# Editing a minibinder against ribosomal protein bS6

The starting design is an 84-residue minibinder that lays a short strand and a helix against the β-sheet of small ribosomal subunit protein bS6 from an Omnitrophica bacterium.

Target: MEKSRSYSGLFIITPEKQGAIDEVTGSIGSVISENSGNIVKENMMGKKALAYPIKKKNEGVYYEVTFTAAPEAVIGMMRQFRINTNILRTLIDRNE

Starting design: DDDTYMDPELESAEEALGILRGVLAAIERTSDKDFARILYMIGRGIFRHLERQPELGRLNREAFDAARDTARRIAEAFERVQSQ

Predicted structure:
């Protein structure tokens, strides 16, 4: 059994979903849980000007999740995040 | 071992450099320590992903070297925000 590791995930969510943000963050949480990850904490940063344009957008909703998972589970999560058109960018870093 | 995951992936060193310059400008403007940490995480992740694709640096060495320098400046700016 592979060791569980701590990760920080940053999600930049399309501003068009700001009024239904719980739908998108709920989906992100479900992906983590479905891949046997465990959410430790969440940090909703809210809508910010983007540091750089993404898909011609200049704003996005910044959402951070700290979670634990096996490294191979994160690969599965990335596949699911990639097909979610409401997520403009995903960045996941190991904390340790 | 790949401890950093990113989507979309990088297509060029020029793209990475453009992202890093935007991150540097943003981190230099903020006094919000939590947002600065997020910006630092982005900058570090972008450059780490660029490093893992050495063919991109070979195609544009100047952009790669500038990206490395910009990532270093982002880390320095982060330290300044955290020490305030």
């Amino acid at each position: 059994m592979e060791k569980s590791r701590s990760y920080s995930g940053l999600f930049i969510i399309t501003p068009e979903k700001q009024g239904a943000i719980d739908e998108v963050t709920g989906s992100i949480g479900s992906v983590i849980s479905e891949n046997s990850g465990n959410i430790v904490k969440e940090n909703m940063m809210g809508k910010k000007a983007l540091a750089y344009p993404i898909k011609k957008k200049n704003e996005g909703v910044y959402y951070e999740v700290t979670f634990t998972a096996a490294p191979e589970a994160v690969i599965g999560m990335m596949r699911q995040f990639r097909i979610n058109t409401n997520i403009l960018r995903t960045l996941i870093d190991r904390n340790e | 071992d790949d401890d950093t995951y990113m989507d979309p992936e990088l297509e060029s060193a020029e793209e990475a450099l453009g992202i890093l310059r935007g991150v540097l400008a943003a981190i230099e403007r903020t006094s919000d320590k939590d947002f600065a940490r997020i910006l630092y995480m982005i900058g570090r992740g972008i450059f780490r992903h660029l490093e893992r694709q050495p063919e991109l640096g070979r195609l544009n060495r100047e952009a790669f070297d500038a990206a490395r320098d910009t990532a270093r400046r982002i880390a320095e700016a982060f330290e300044r925000v955290q020490s305030q």

Binder D3, Y5 and D7 pair through backbone hydrogen bonds with target R94, I92 and T90. On the binder's second helix, F35, I38, M41 and I42 cover a patch around target L10, M45 and Y62, while R37 and R44 form salt bridges with target E64 and D93.

All structures and binding changes here are computed, not measured. Each trial edits the parent, the best design so far, and is compared with it.

## Trial 1

With Y to R at position 5 and V to M at position 23, predicted affinity is lower. Binder R5 keeps its backbone pairing and touches target M78, but loses tyrosine's packing against target V74 and I92. That hydrophobic patch probably suits a ring better, although binder M23, now against target Y52, may also contribute.

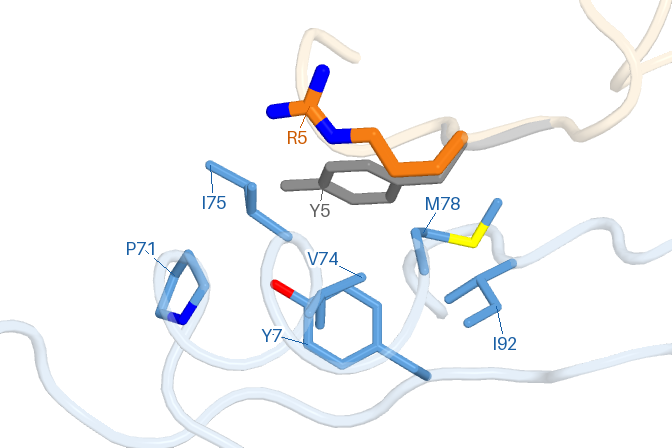
Y (gray) to R (orange) at position 5, with target V74, M78 and I92 in blue. These views use one predicted model apiece and draw its polar contacts as dashes; the description keeps to bonds found in a majority of the models.

## Trial 2

The modelled effect of D to V at position 34 and R to P at position 48 is much weaker binding. Valine gives up aspartate's hydrogen bond to target N43 and contact with M45. Binder R48 only grazes target D93, so any harm from proline may come from disturbing the second helix.

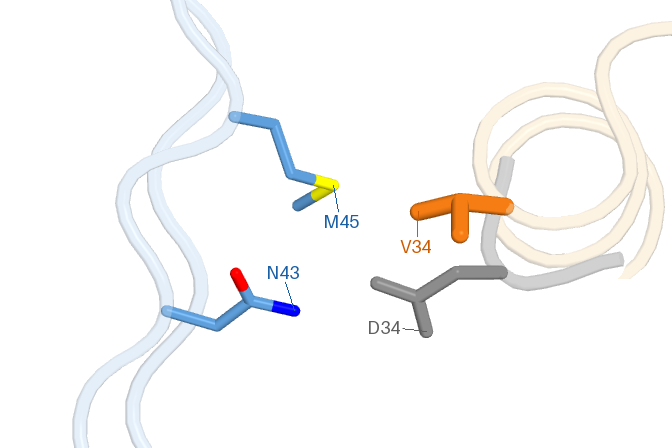
D to V at position 34, with target N43 and M45.

## Trial 3

D to F at position 7 and I to M at position 38 are predicted to leave binding about unchanged. Phenylalanine loses the salt bridge to target R82 but keeps the backbone pairing, while methionine adds target M45 to its contacts. The effects may be small or may cancel.

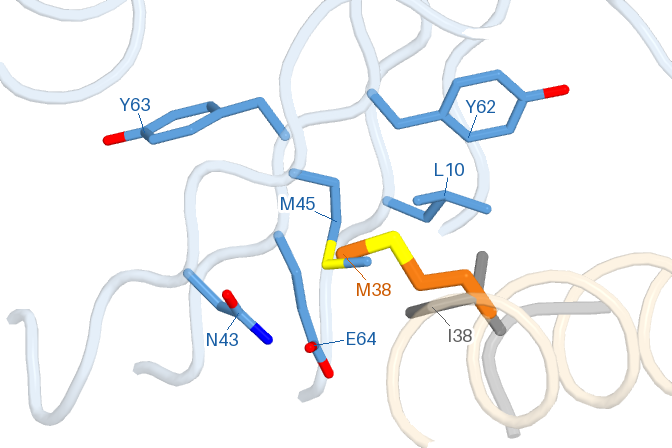
I to M at position 38, with target L10, M45, Y62 and E64.

## Trial 4

After D to E at position 32, computed affinity roughly matches the parent's. The longer loop side chain forms a salt bridge with target K48, perhaps too exposed to water to add much.

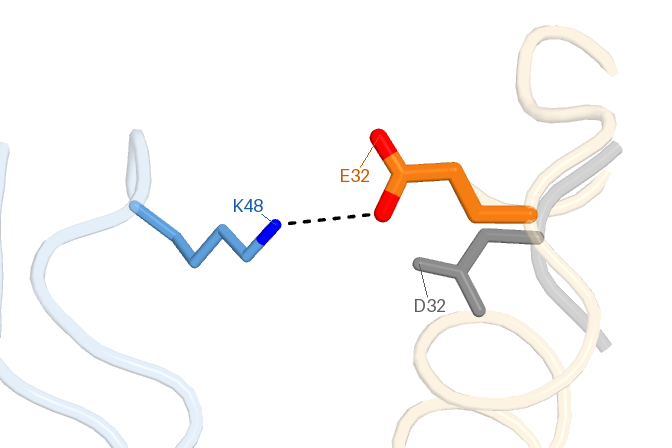
D to E at position 32, with target K48.

## Trial 5

The expected effect of D to W at position 34 and I to Q at position 46 is weaker binding. Tryptophan still touches target M45 but loses the bond to N43, and nearby binder F35 and I38 shed some packing. Glutamine, like isoleucine, only brushes target R89, leaving its role unclear.

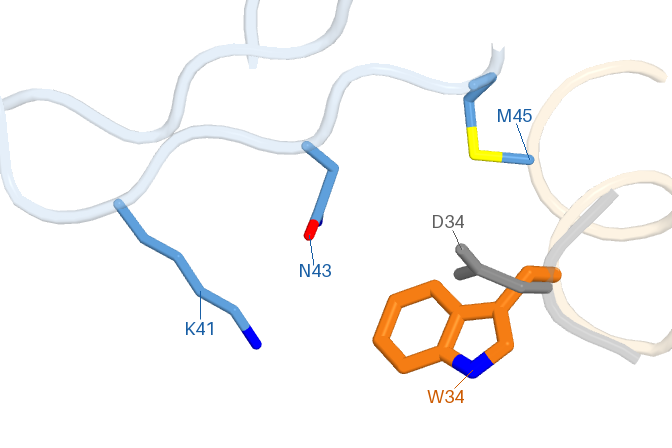
D to W at position 34, with target K41, N43 and M45.

## Trial 6

P to L at position 8 is predicted to strengthen binding. Leucine still rests against target R89, though without proline's backbone hydrogen bond. Neighboring binder D7 switches its salt bridge from target R82 to R89 and gains a hydrogen bond to the target T90 backbone. Removing the rigid proline plausibly lets this loop settle closer. The edit is carried forward.

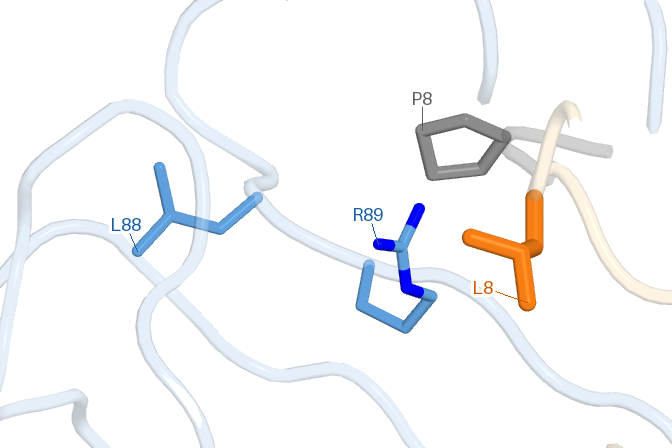
P to L at position 8, with target L88 and R89.

## Trial 7

With M to F at position 6 and L to R at position 59, predicted affinity stays near the new parent's. Phenylalanine preserves the strand's packing against target R89 and L91. Position 59, in the third helix, has no lasting target contact either way.

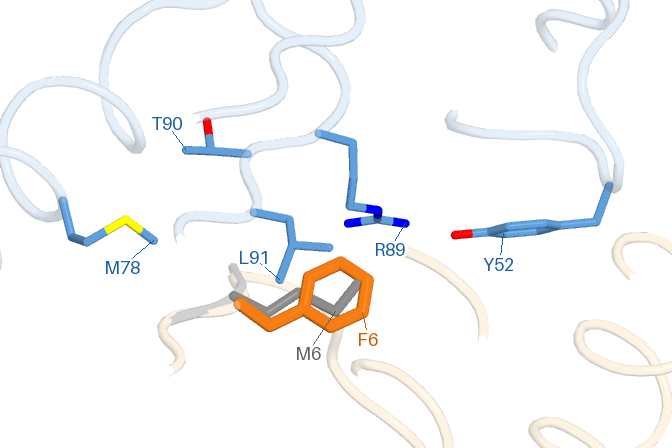
M to F at position 6, with target R89 and L91.

## Trial 8

The computed effect of M to F at position 6 and D to E at position 7 is much weaker binding. Glutamate turns to target R82, abandoning R89 and T90, and binder F6 and L8 also lose target R89. Since phenylalanine is tolerated in trial 7, glutamate is the likelier cause.

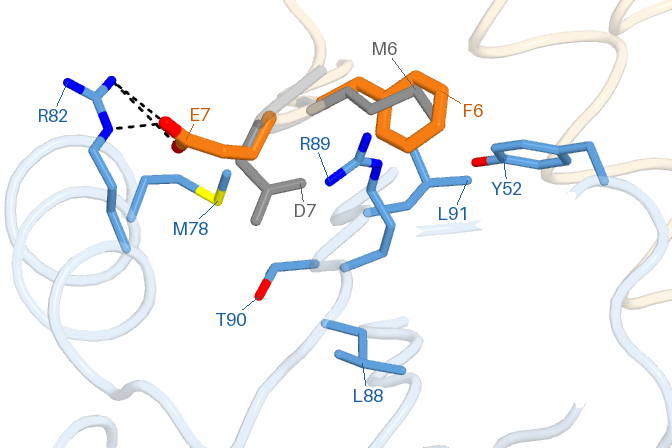
M to F at position 6 and D to E at position 7, with target R82, R89 and T90.

## Trial 9

D to Q at position 3 and L to Y at position 39 are predicted to make little difference. Glutamine keeps the backbone bond to target R94 without the salt bridge, suggesting that this charge is dispensable. Tyrosine meets target K48, while binder D34 loses target N43 and M45.

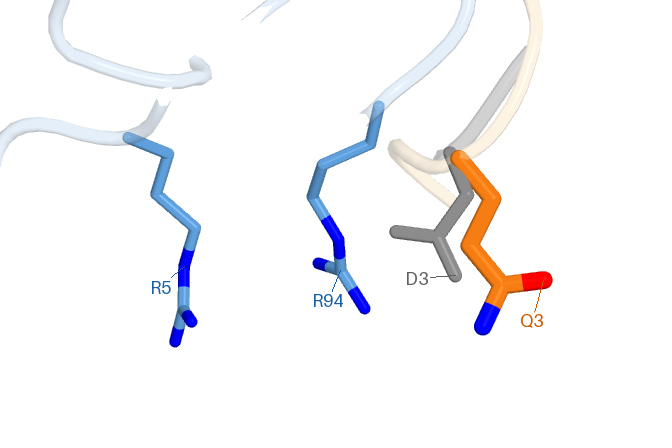
D to Q at position 3, with target R5 and R94.

## Trial 10

After D to E at position 7 and I to V at position 19, modelled affinity is far lower. Glutamate keeps its backbone bonds but again trades the salt bridge with target R89 for R82, and binder L8 loses its packing. Valine retains contact with target Y52, though a cost there cannot be excluded.

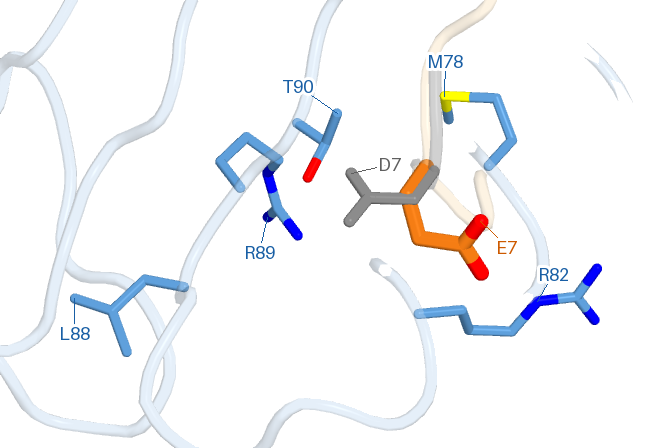
D to E at position 7, with target R82, R89 and T90.

## Trial 11

The predicted effect of L to S at position 8 and G to S at position 22 is weaker binding. The small, polar serine at position 8 scarcely reaches target R89, which may explain the loss. Binder S22, in the first helix, only skims target A51 and Y52.

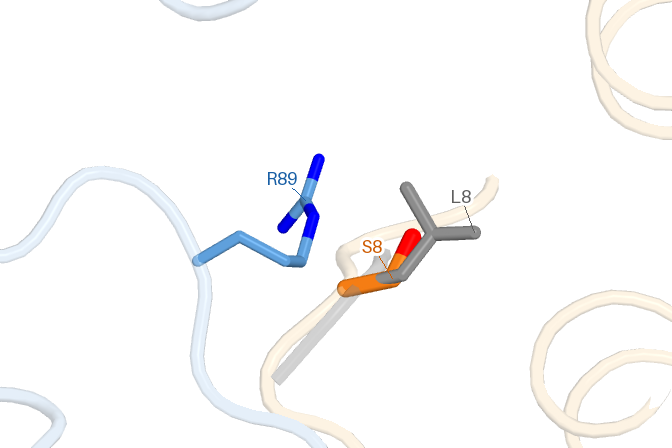
L to S at position 8, with target R89.

## Trial 12

D to G at position 3 and I to P at position 19 are predicted to strengthen binding greatly. Glycine keeps only the backbone bond to target R94. Proline takes over isoleucine's contact with target Y52, and binder V23 and I46 now join it. Fuller burial of that ring could explain the gain, but neither edit is tested alone. Both are carried forward.

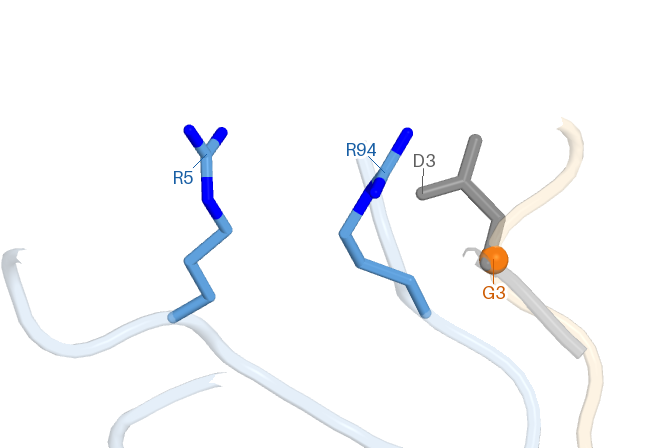
D to G at position 3, with target R5 and R94.

## Trial 13

With D to E at position 7 alone, expected affinity is below the new parent's. The salt bridge moves from target R89 to R82, the side-chain bond to the target T90 backbone disappears, and binder L8 loses its packing. Charge is unchanged, so the extra methylene appears to spoil the fit.

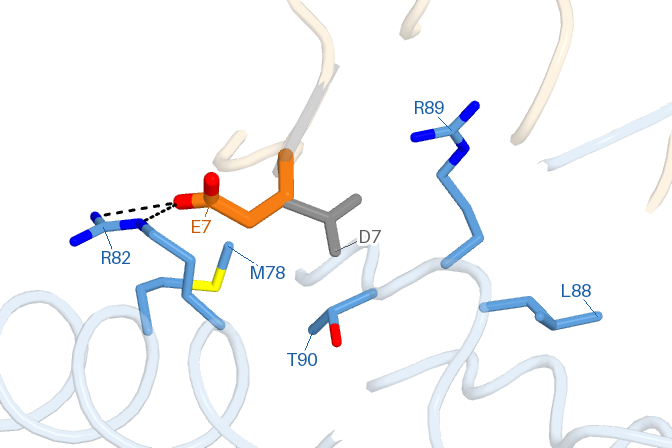
D to E at position 7, with target R82, R89 and T90.

## Trial 14

The modelled effect of L to M at position 8 and P to D at position 19 is negligible. Methionine still lies against target R89 and aspartate against target Y52, although binder D7 loses a backbone bond. Proline itself therefore seems unnecessary at position 19.

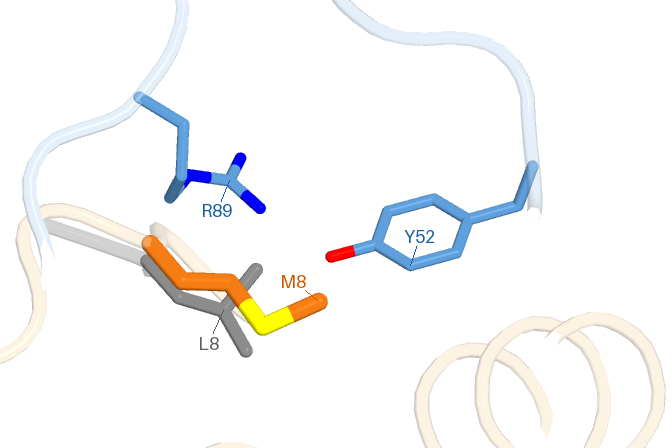
L to M at position 8, with target Y52 and R89.

## Trial 15

D to N at position 7 and L to K at position 8 are predicted to weaken binding sharply. Asparagine keeps the hydrogen bonds to target T90 but cannot form the salt bridge with R89, and lysine puts a positive charge against that arginine. Lost attraction and added repulsion may both contribute.

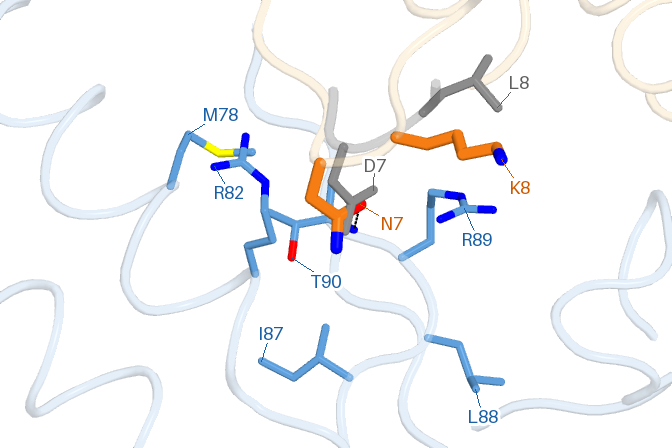
D to N at position 7 and L to K at position 8, with target R89 and T90.

## Trial 16

After L to Y at position 8 and R to I at position 37, computed affinity is far lower. Isoleucine removes the salt bridge to target E64. Tyrosine still contacts target R89, but binder D7 and D34 lose hydrogen bonds. Either the missing charge or the bulkier ring could be responsible.

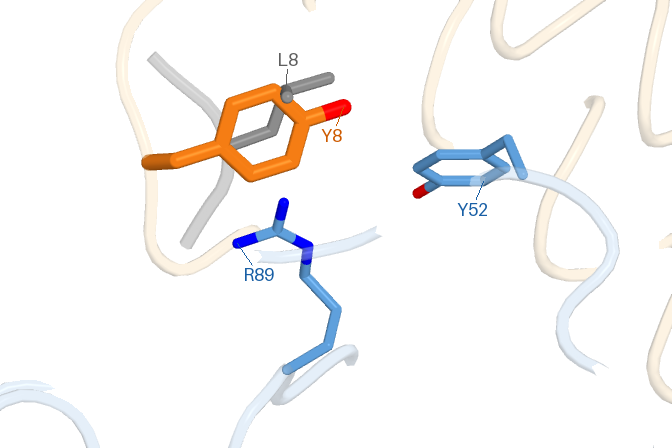
L to Y at position 8, with target Y52 and R89.

## Trial 17

The predicted effect of D to E at position 2 is to leave binding much as it is. Neither side chain, near the binder's N-terminus, holds on to the target. Binder Y5 loses packing against target I92 at no evident cost.

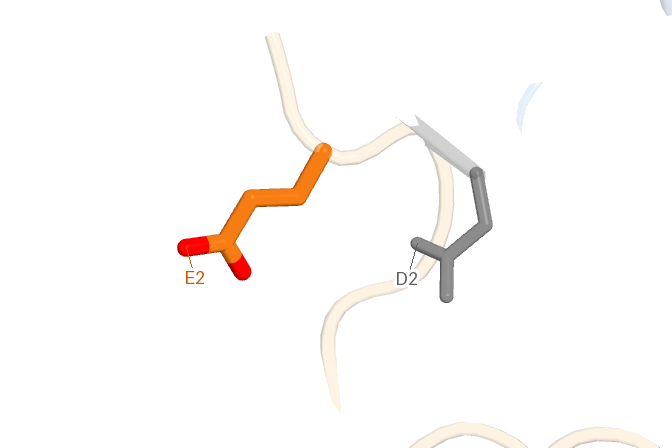
D to E at position 2, with the old binder overlaid on the new pose and no target residue close enough to draw.

## What the target wants

The best design comes from trial 12 and carries G3, L8 and P19. Its interface is confidently modelled, and its predicted binding is far stronger than the starting design's.

Final design: DDGTYMDLELESAEEALGPLRGVLAAIERTSDKDFARILYMIGRGIFRHLERQPELGRLNREAFDAARDTARRIAEAFERVQSQ

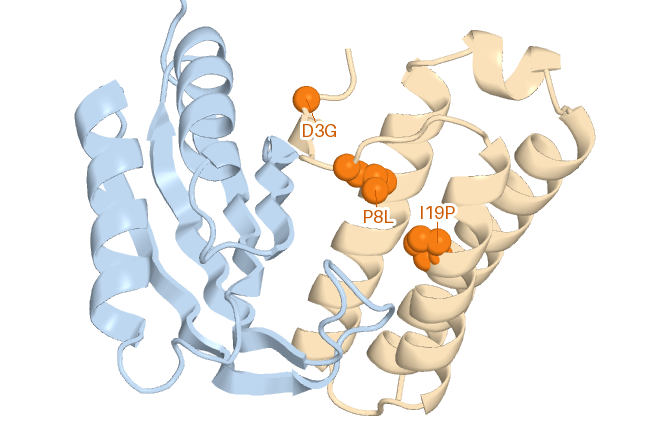
The final complex, with the target pale blue, the binder pale orange and the changed side chains as orange spheres.

The predictions favor a binder strand paired along target T90 to R94, with an aromatic residue at position 5 and a hydrophobic one at 6. Position 3 seems to need only its backbone bond. The clearest preference is for aspartate at 7, followed by leucine or methionine at 8, together engaging target R89.

On the helices, the favored design packs positions 19, 23 and 46 around target Y52 and keeps hydrophobic residues at 35, 38, 41 and 42 over target L10 and Y62. Arginines at 37, 44 and 48 face target E64 and D93.

The predictions disfavor glutamate at binder position 7 and proline at 8. Less certainly, because the edits come in pairs, they argue against arginine at 5, asparagine at 7, serine, lysine or tyrosine at 8, hydrophobic replacements at 34 or 37, and proline at 48.